# Changes to a minibinder against a Prevotellaceae DUF1795 domain-containing protein

Target sequence: MNPLSLSSINSNSPYEVKQRGDETFSFITDSSAEIFVSFEEDDILQSGLSYQFGISNPKGSKSPRDLKVRDTILSIVQEFFEKNQAGLLYICETGDGMQKMRNRLFKYWFSLYGKSDDYYFQPMTIYDEDENENFAALIIRYDNPKFSDIVKEFTTTINLLNSKPTAGE

Starting binder: MTRHEREVLALLEHLKDVYRRIKREAPEMPHLGKLGLVIQEMRRYSAAHGIKLSIDEAFWVLRETARA

Backbone model:
């Protein structure tokens, strides 16, 4: 991943963003929650460069509608796309029962990119073994030279994950 | 380390072996074809061993397998 500029991130971010590693950032909210943001090379999609976007809150504080959190995350993601010609994947975090709320929030935040002339936003649904809905999304710039290949590979991969075994075969 | 975490790690090591074999024996297979076989084996192994993968665990396993 090409380095991100903290000064660029923080110029428009309501929370101060700090770098914790080469691909890891954090900020502390008004409620004293520390939120970590990570980018990790995907390697599942191989037609072009893509990264998996991660957000974690190890203390588990309940502040899902904090608009300063939204604007801080969007500032980090905007800088990611300024420095990196890559697709950005969001895979829902599960296991805590909050995934539906978290996924609605992130769909809303990232759907703002879908209203842009510069970005394609492709949300997709993945069904688990209990047929619960789980969410994945691709965000990619239209001017990415691998745009069509990355979009096709993402949608095909999700469709493979959703395919049902053929009965009796 | 929990029992579930051990089982997911065992699945990962199995899938790395499967993916390495696919690359060796069918190097001309398109990537999406290789990925489809890995996903099919992930599901078979999980069902056979009673492993209930979350979606984020499945993506993590696939990403780590792709690096093999």

All structures and binding outcomes here are computed predictions, not measurements.

## Tyr19Asp, Leu35Arg and Arg67Asn

In the starting binder, Tyr19 (helix 1) grazes target Gln46, and Leu35 (helix 2) rests on target Ile44 and Thr157. Arg67 (helix 3) forms salt bridges with target Glu40 and Asp43 and hydrogen-bonds to the Glu41 backbone.

With Tyr19Asp, Leu35Arg and Arg67Asn, the binder is predicted to hold the target far less firmly. No reliable docking emerges. Losing the positive charge beside an acidic patch may contribute, but the changes cannot be separated.

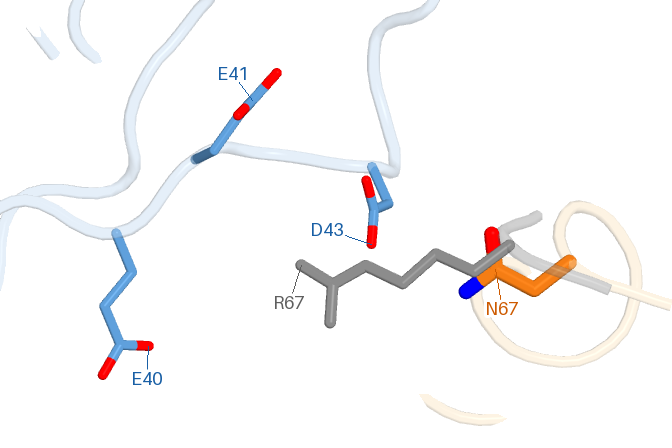
Arg67Asn near target Glu40, Glu41 and Asp43, with the old side chain gray, the new one orange and target residues blue. Throughout, dashed lines are the polar contacts of just the one model drawn; the text follows the consensus of the predictions, so the two can differ.

## Ile39Leu, Arg43Phe and Arg67Leu

On binder helix 2, Ile39 contacts target Leu160 and Leu161, while Arg43 hydrogen-bonds to the backbone of both and to Ser163. Arg67 pairs with target Glu40 and Asp43.

It seems from the prediction that this mutant binds much less strongly than the baseline, still the starting design. Its placement is uncertain. Both arginines give way to side chains that cannot hydrogen-bond, a plausible but unisolated cause.

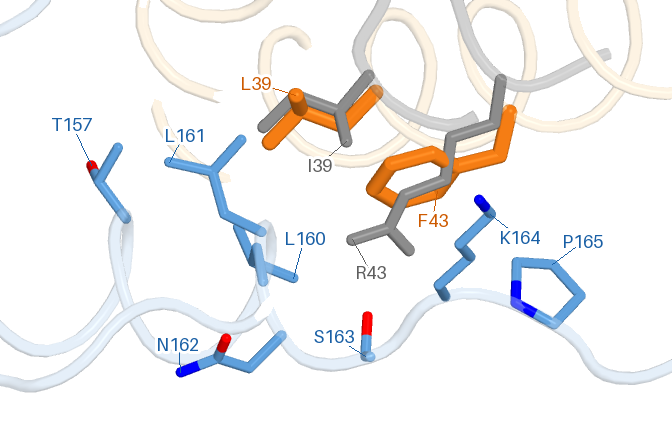
Arg43Phe and Ile39Leu near target Leu160, Leu161 and Ser163.

## Asp56Lys and Ala66Met

Both positions lie on binder helix 3. Asp56 hydrogen-bonds to target Thr94, and Ala66 touches target Asp43.

Note on Asp56Lys with Ala66Met: predicted binding goes up, and this mutant becomes the baseline. Lys56 lies against target Glu93 with a backbone hydrogen bond, and Met66 keeps the Asp43 contact, although binder Arg63 loses its bond to target Gln52. Removing an acid near Glu93 could help, as could methionine's larger surface.

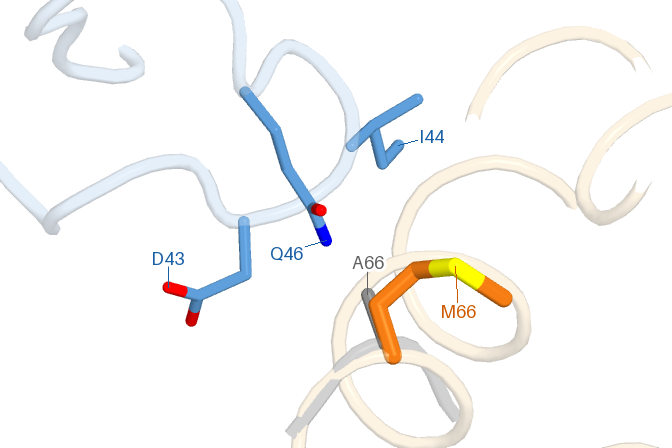
Ala66Met beside target Asp43, Ile44 and Gln46.

## Ile55His and Met66Tyr

Binder Ile55, on helix 3, nestles against target Ile126, Asp128 and Asn134. Met66 lies on target Asp43.

When introduced together, Ile55His and Met66Tyr severely impair predicted binding, leaving no dependable model of the complex. A polar ring may suit the Ile126 surface poorly, or tyrosine may be too bulky at 66.

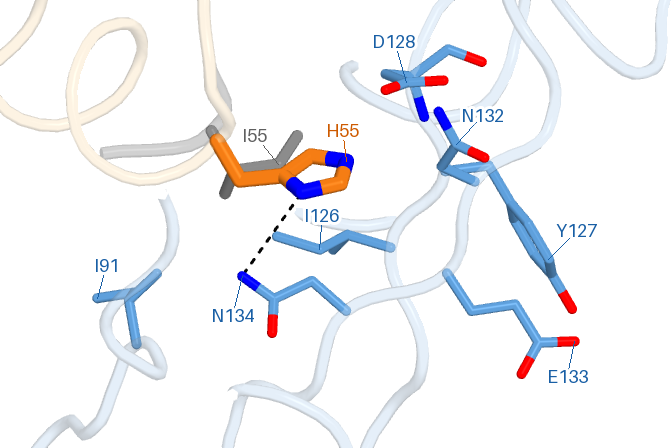
Ile55His near target Ile126, Asp128 and Asn134.

## Arg43Tyr

Binder Arg43 leans on target Leu161 and hydrogen-bonds to the backbone of Leu160, Leu161 and Ser163, where a target helix ends.

Arg43Tyr, compared with the baseline, produces tighter predicted binding and is carried forward. Tyr43 keeps the bond to the Leu161 backbone and lies against Leu161 and Lys164. Its ring probably covers their nonpolar portions well, while its hydroxyl can still hydrogen-bond.

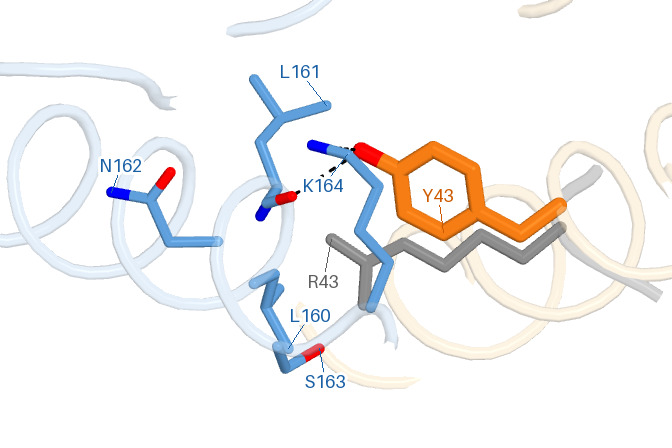
Arg43Tyr beside target Leu160, Leu161, Ser163 and Lys164.

## Tyr43His

Binder Tyr43 contacts target Leu161 and Lys164 and bonds to the Leu161 backbone.

With Tyr43His, the binder is expected to hold the target less firmly. His43 bonds to the Leu160 and Leu161 backbones and touches Leu161, Lys164 and Pro165, and binder Arg63 regains target Gln52. These contacts do not explain the decline; perhaps tyrosine's larger, less polar ring matters more than added hydrogen bonds.

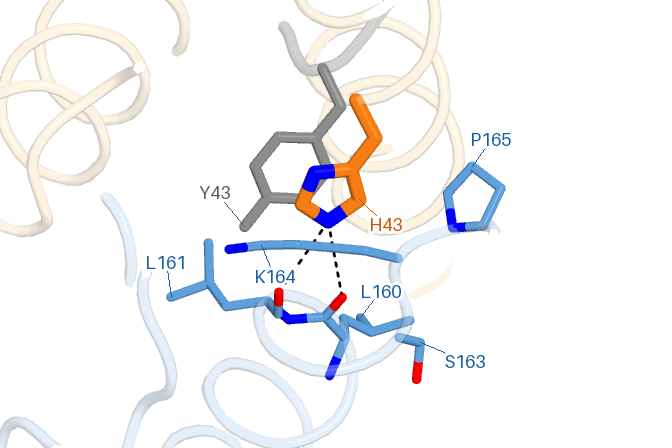
Tyr43His beside target Leu160, Leu161, Lys164 and Pro165.

## Glu57Asp, Arg63Asn and Glu64Arg

On binder helix 3, neither Glu57 nor Glu64 makes lasting contact with the target. Arg63 forms a salt bridge with target Glu40 and touches Asp42 and Ile44.

It seems that this mutant binds more strongly than the baseline in the model, so all three changes stay. Asn63 hydrogen-bonds to the backbone of target Glu41 and Asp43, Arg64 takes up the Glu40 salt bridge, and Asp57 makes no steady contact. Binder Arg67 also pairs with Glu40, and binder Gln40 gains a bond to the target Ser163 backbone. A short amide gripping the backbone, with a positive neighbor handling the acid, looks like a useful division of labor.

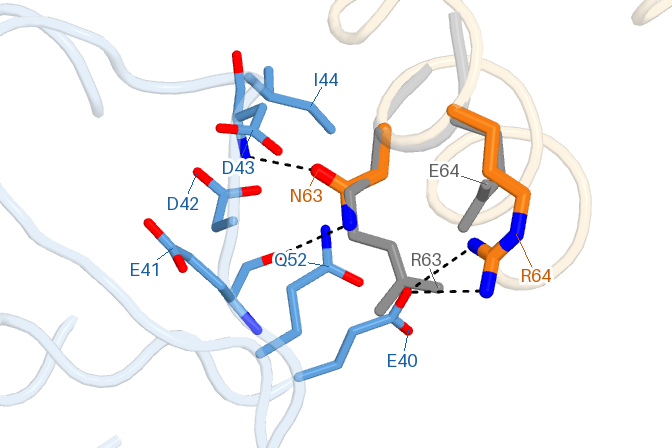
Arg63Asn and Glu64Arg beside target Glu40, Glu41, Asp42 and Asp43.

## Leu62Tyr

Binder Leu62, on helix 3, sits against target Ile44.

Note on Leu62Tyr: predicted binding goes down sharply, and the binder finds no convincing position on the target. A large ring with a polar tip probably fits badly in this hydrophobic spot.

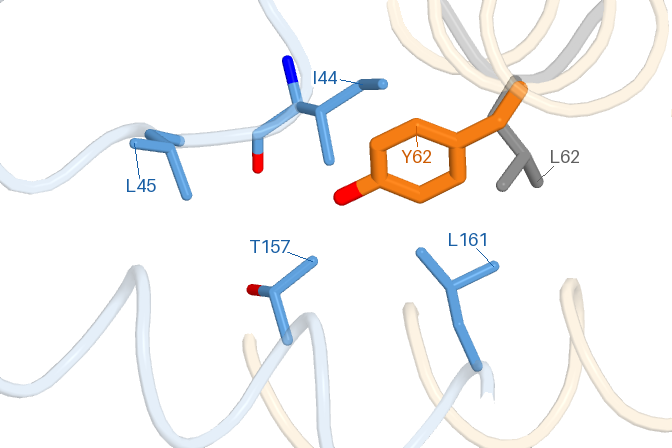
Leu62Tyr, laid onto the earlier design's pose, near target Ile44, Leu45, Thr157 and Leu161.

## His31Thr and Met66Thr

Binder His31, on helix 2, hydrogen-bonds to target Gln46 and the Ile44 backbone. Met66 touches target Asp43.

When introduced into this binder, His31Thr and Met66Thr impair predicted binding. Thr31 still touches Gln46 but makes neither hydrogen bond, while Thr66 bonds to the Asp43 backbone. Threonine may be too short to replace His31, though the change at 66 could also contribute.

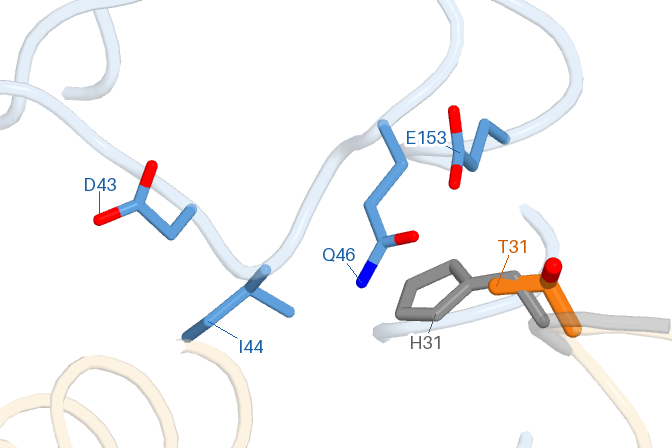
His31Thr near target Ile44 and Gln46.

## Asn63His

Binder Asn63 bonds to the backbone of target Glu41 and Asp43 and touches Asp42 and Ile44.

Asn63His, compared with the baseline, produces looser predicted binding. His63 keeps the Asp43 bond but trades Glu41 for Glu40. Binder Arg64 loses its salt bridge to target Glu40, Arg67 its bond to the Glu41 backbone, and binder Gln40 its bond to target Ser163. The ring appears to disturb the surrounding polar network.

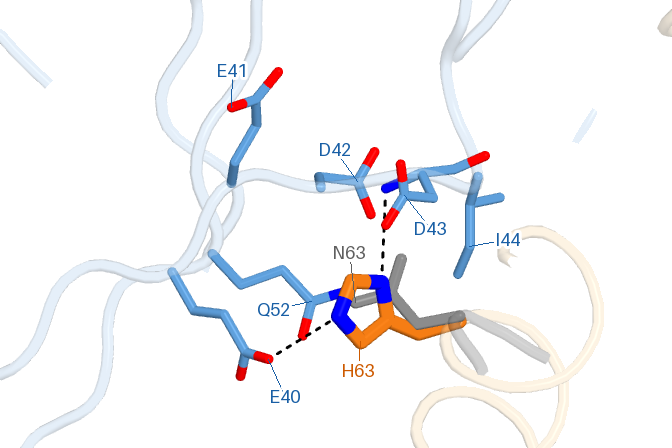
Asn63His beside target Glu40, Glu41, Asp42, Asp43 and Ile44.

## Leu62Phe

This change returns to binder Leu62 and its contact with target Ile44.

With Leu62Phe, the binder is predicted to hold the target less firmly. Phe62 touches Ile44 and also reaches Leu161, so lost contact is not the explanation. Both aromatic replacements suggest limited room here, with tyrosine's hydroxyl an added burden.

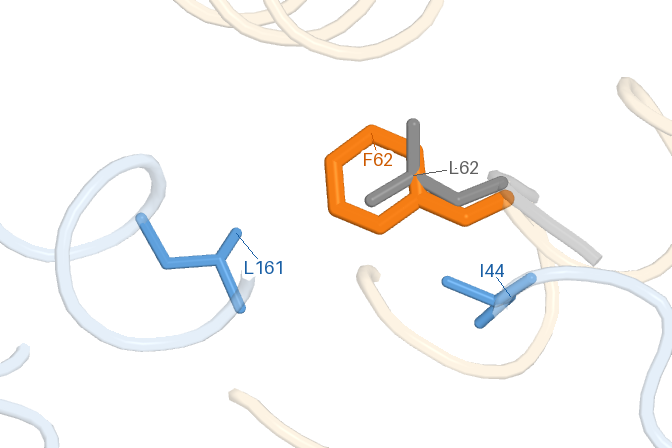
Leu62Phe beside target Ile44 and Leu161.

## Gln40Trp and Asn63His

Binder Gln40, on helix 2, bonds to the target Ser163 backbone, and Asn63 to the backbone of target Glu41 and Asp43.

It seems that this mutant binds less strongly than the baseline in the prediction. Trp40 finds no steady partner. His63 again bonds to target Glu40 and Asp43, and binder Arg67 loses the Glu41 backbone. Since His63 is unfavorable alone, tryptophan's own effect is unclear.

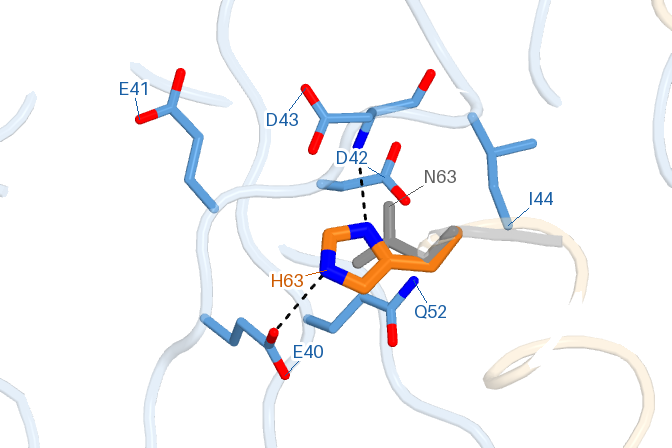
Asn63His beside target Glu40, Glu41, Asp43 and Ile44.

## Gln40Glu and Asn63Arg

The same binder pair changes: Gln40, bonded to target Ser163, and Asn63, bonded to target Glu41 and Asp43.

Note on Gln40Glu with Asn63Arg: predicted binding goes down. The binder's new Glu40 makes no lasting contact, consistent with glutamate's inability to donate a hydrogen bond. Arg63 pairs with target Glu40 and bonds to Gln52, but the backbone bonds vanish, and binder Arg64 and Arg67 lose their bridges to target Glu40. The arginines may be competing for one acid.

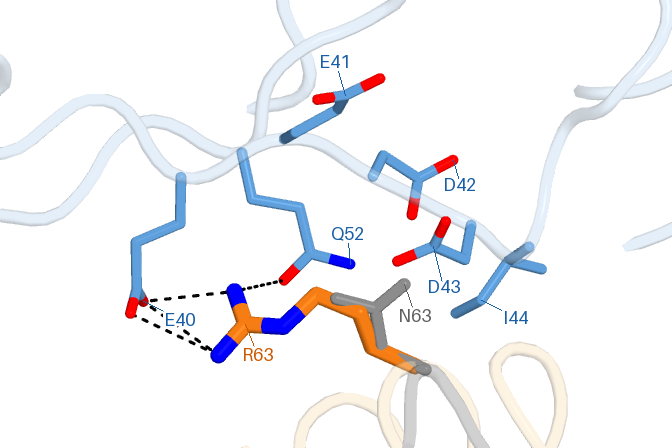
Asn63Arg near target Glu40, Asp42, Ile44 and Gln52.

## Arg67Lys

Binder Arg67 forms salt bridges with target Glu40 and Asp43 and bonds to the Glu41 backbone.

When introduced into this binder, Arg67Lys has essentially no effect on predicted binding, and the baseline keeps arginine. Lys67 engages only Asp43, retaining that salt bridge. Positive charge may be what counts, which would fit the heavy losses in the mutants carrying Asn67 or Leu67, though both had other changes.

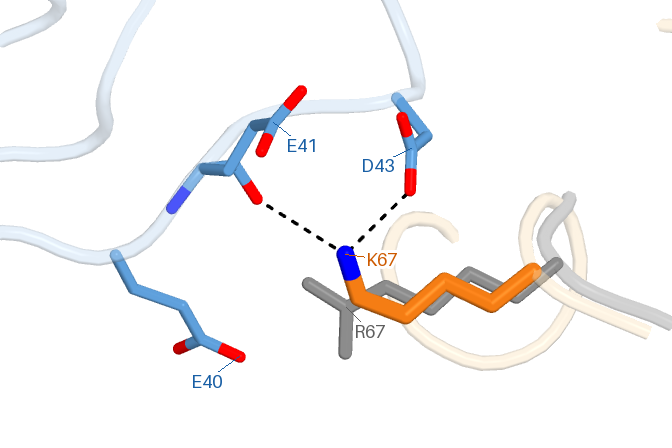
Arg67Lys near target Glu40, Glu41 and Asp43.

## Ala47Leu

Binder Ala47, on helix 2, has no lasting contact with the target.

Ala47Leu, compared with the baseline, produces about equivalent predicted binding and is not kept. Leu47 finds no steady partner either, so its extra hydrophobic surface presumably goes unused.

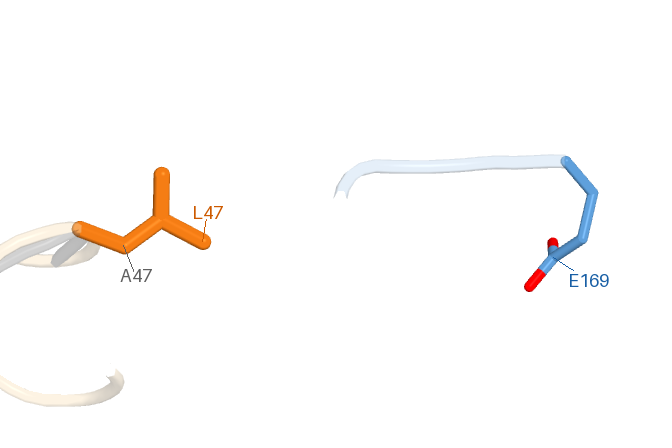
Ala47Leu shown with target Glu169.

## Leu35Lys and Phe59Leu

Binder Leu35 touches target Ile44, Thr157 and Leu160. Phe59, on helix 3, covers target Ile44, Ile91, Ile126 and Leu161.

With Leu35Lys and Phe59Leu, the binder is expected to hold the target about as firmly, and the baseline stands. Leu59 reaches only Ile91. Lys35 still lies along Ile44 and Thr157, hydrogen-bonds to Thr157 and the Ile44 backbone, and forms a salt bridge with Glu153. Binder His31 loses its Ile44 bond, while Met66 gains a backbone bond to target Gln46. New polar contacts may offset lost hydrophobic ones. Positive charge at 35 is thus tolerable here, so charge alone may not explain the earlier mutant carrying Arg35.

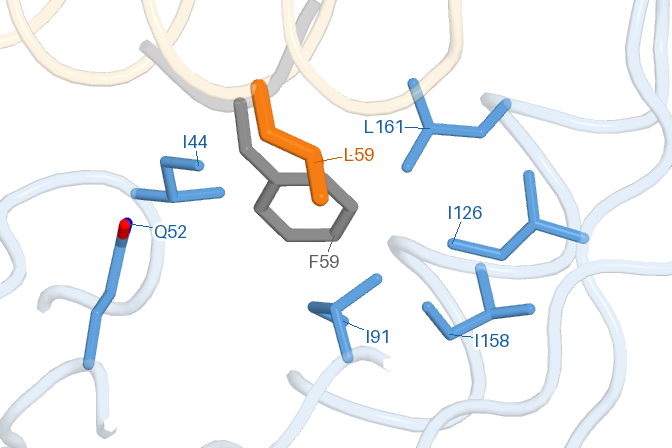
Phe59Leu near target Ile44, Ile91, Ile126 and Leu161.

## Tyr19His and Ile39Trp

Binder Tyr19 only brushes target Gln46, while Ile39 sits against target Leu160 and Leu161.

It seems from the model that this mutant binds less strongly than the baseline. His19 makes no steady contact, and Trp39 touches Leu161 and bonds to its backbone but leaves Leu160. Binder Leu32 shifts from target Glu153 to Leu160, Leu35 loses Thr157, His31 loses its Gln46 bond, and Tyr43 picks up Glu129. The bulky indole may displace helix 2, though His19's share is unknown.

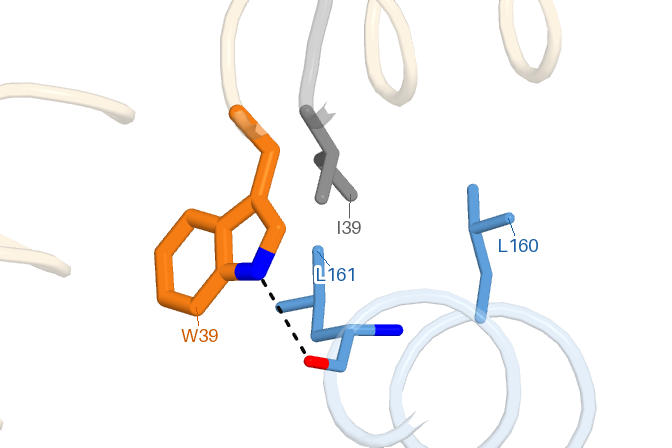
Ile39Trp beside target Leu160 and Leu161.

## Lys56Asn

Binder Lys56 lies against target Glu93 and makes a backbone hydrogen bond with it.

Note on Lys56Asn: predicted binding stays about level, and lysine is retained. Asn56 makes the same contacts, so positive charge appears unnecessary. The earlier gain may instead reflect removal of Asp56, the arrival of Met66, or both.

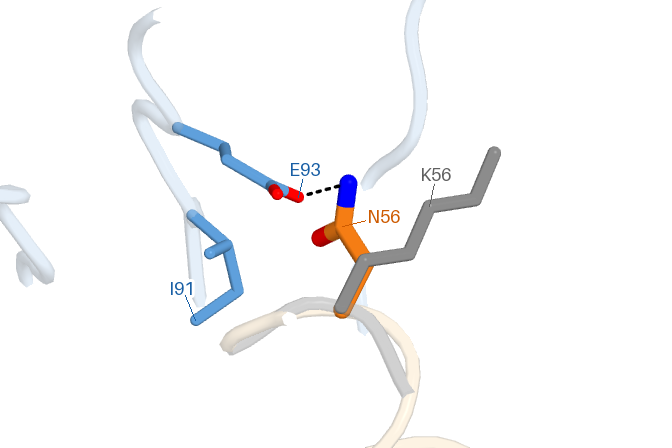
Lys56Asn near target Ile91 and Glu93.

## The final design

The best design carries Arg43Tyr, Asp56Lys, Glu57Asp, Arg63Asn, Glu64Arg and Ala66Met. It is predicted to bind far better than the start, with a confidently modelled interface.

Final binder: MTRHEREVLALLEHLKDVYRRIKREAPEMPHLGKLGLVIQEMYRYSAAHGIKLSIKDAFWVLNRTMRA

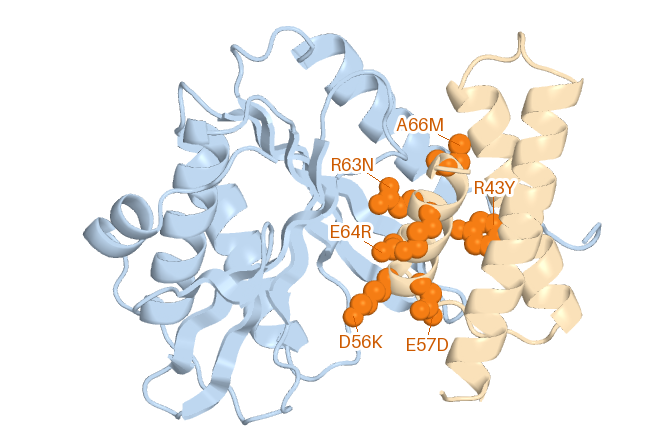
The final complex, with the target pale blue, the binder pale orange and side chains that differ from the start as orange spheres.

## What this target wants from a binder

The predictions favor a hydrophobic center, with binder Leu35, Ile39, Ile55, Phe59 and Leu62 covering target Ile44, Ile91, Ile126, Leu160 and Leu161. Aliphatic side chains look safest at 39, 55 and 62, although even Leu39 appears only in an unfavorable combination. Lys35 with Leu59 is a comparable alternative.

Around that center, they favor tyrosine at 43 against target Leu161 and Lys164, and side chains able to hydrogen-bond to the target backbone: His31, Gln40 and especially Asn63. Positive residues at 64 and 67 suit target Glu40 and Asp43, with arginine or lysine serving at 67. Binder Lys52 pairs with target Asp130 and Leu32 rests on Glu153 and Thr156, but neither is varied. Position 56 accepts lysine or asparagine, and methionine is the best-supported choice at 66.

The predictions disfavor aromatic rings at 62 and histidine at 43 or 63. On evidence from combined changes only, they also argue against rings at 39, 55 or 66, a shorter side chain at 31, arginine at 63 beside Arg64, and an uncharged residue at 67.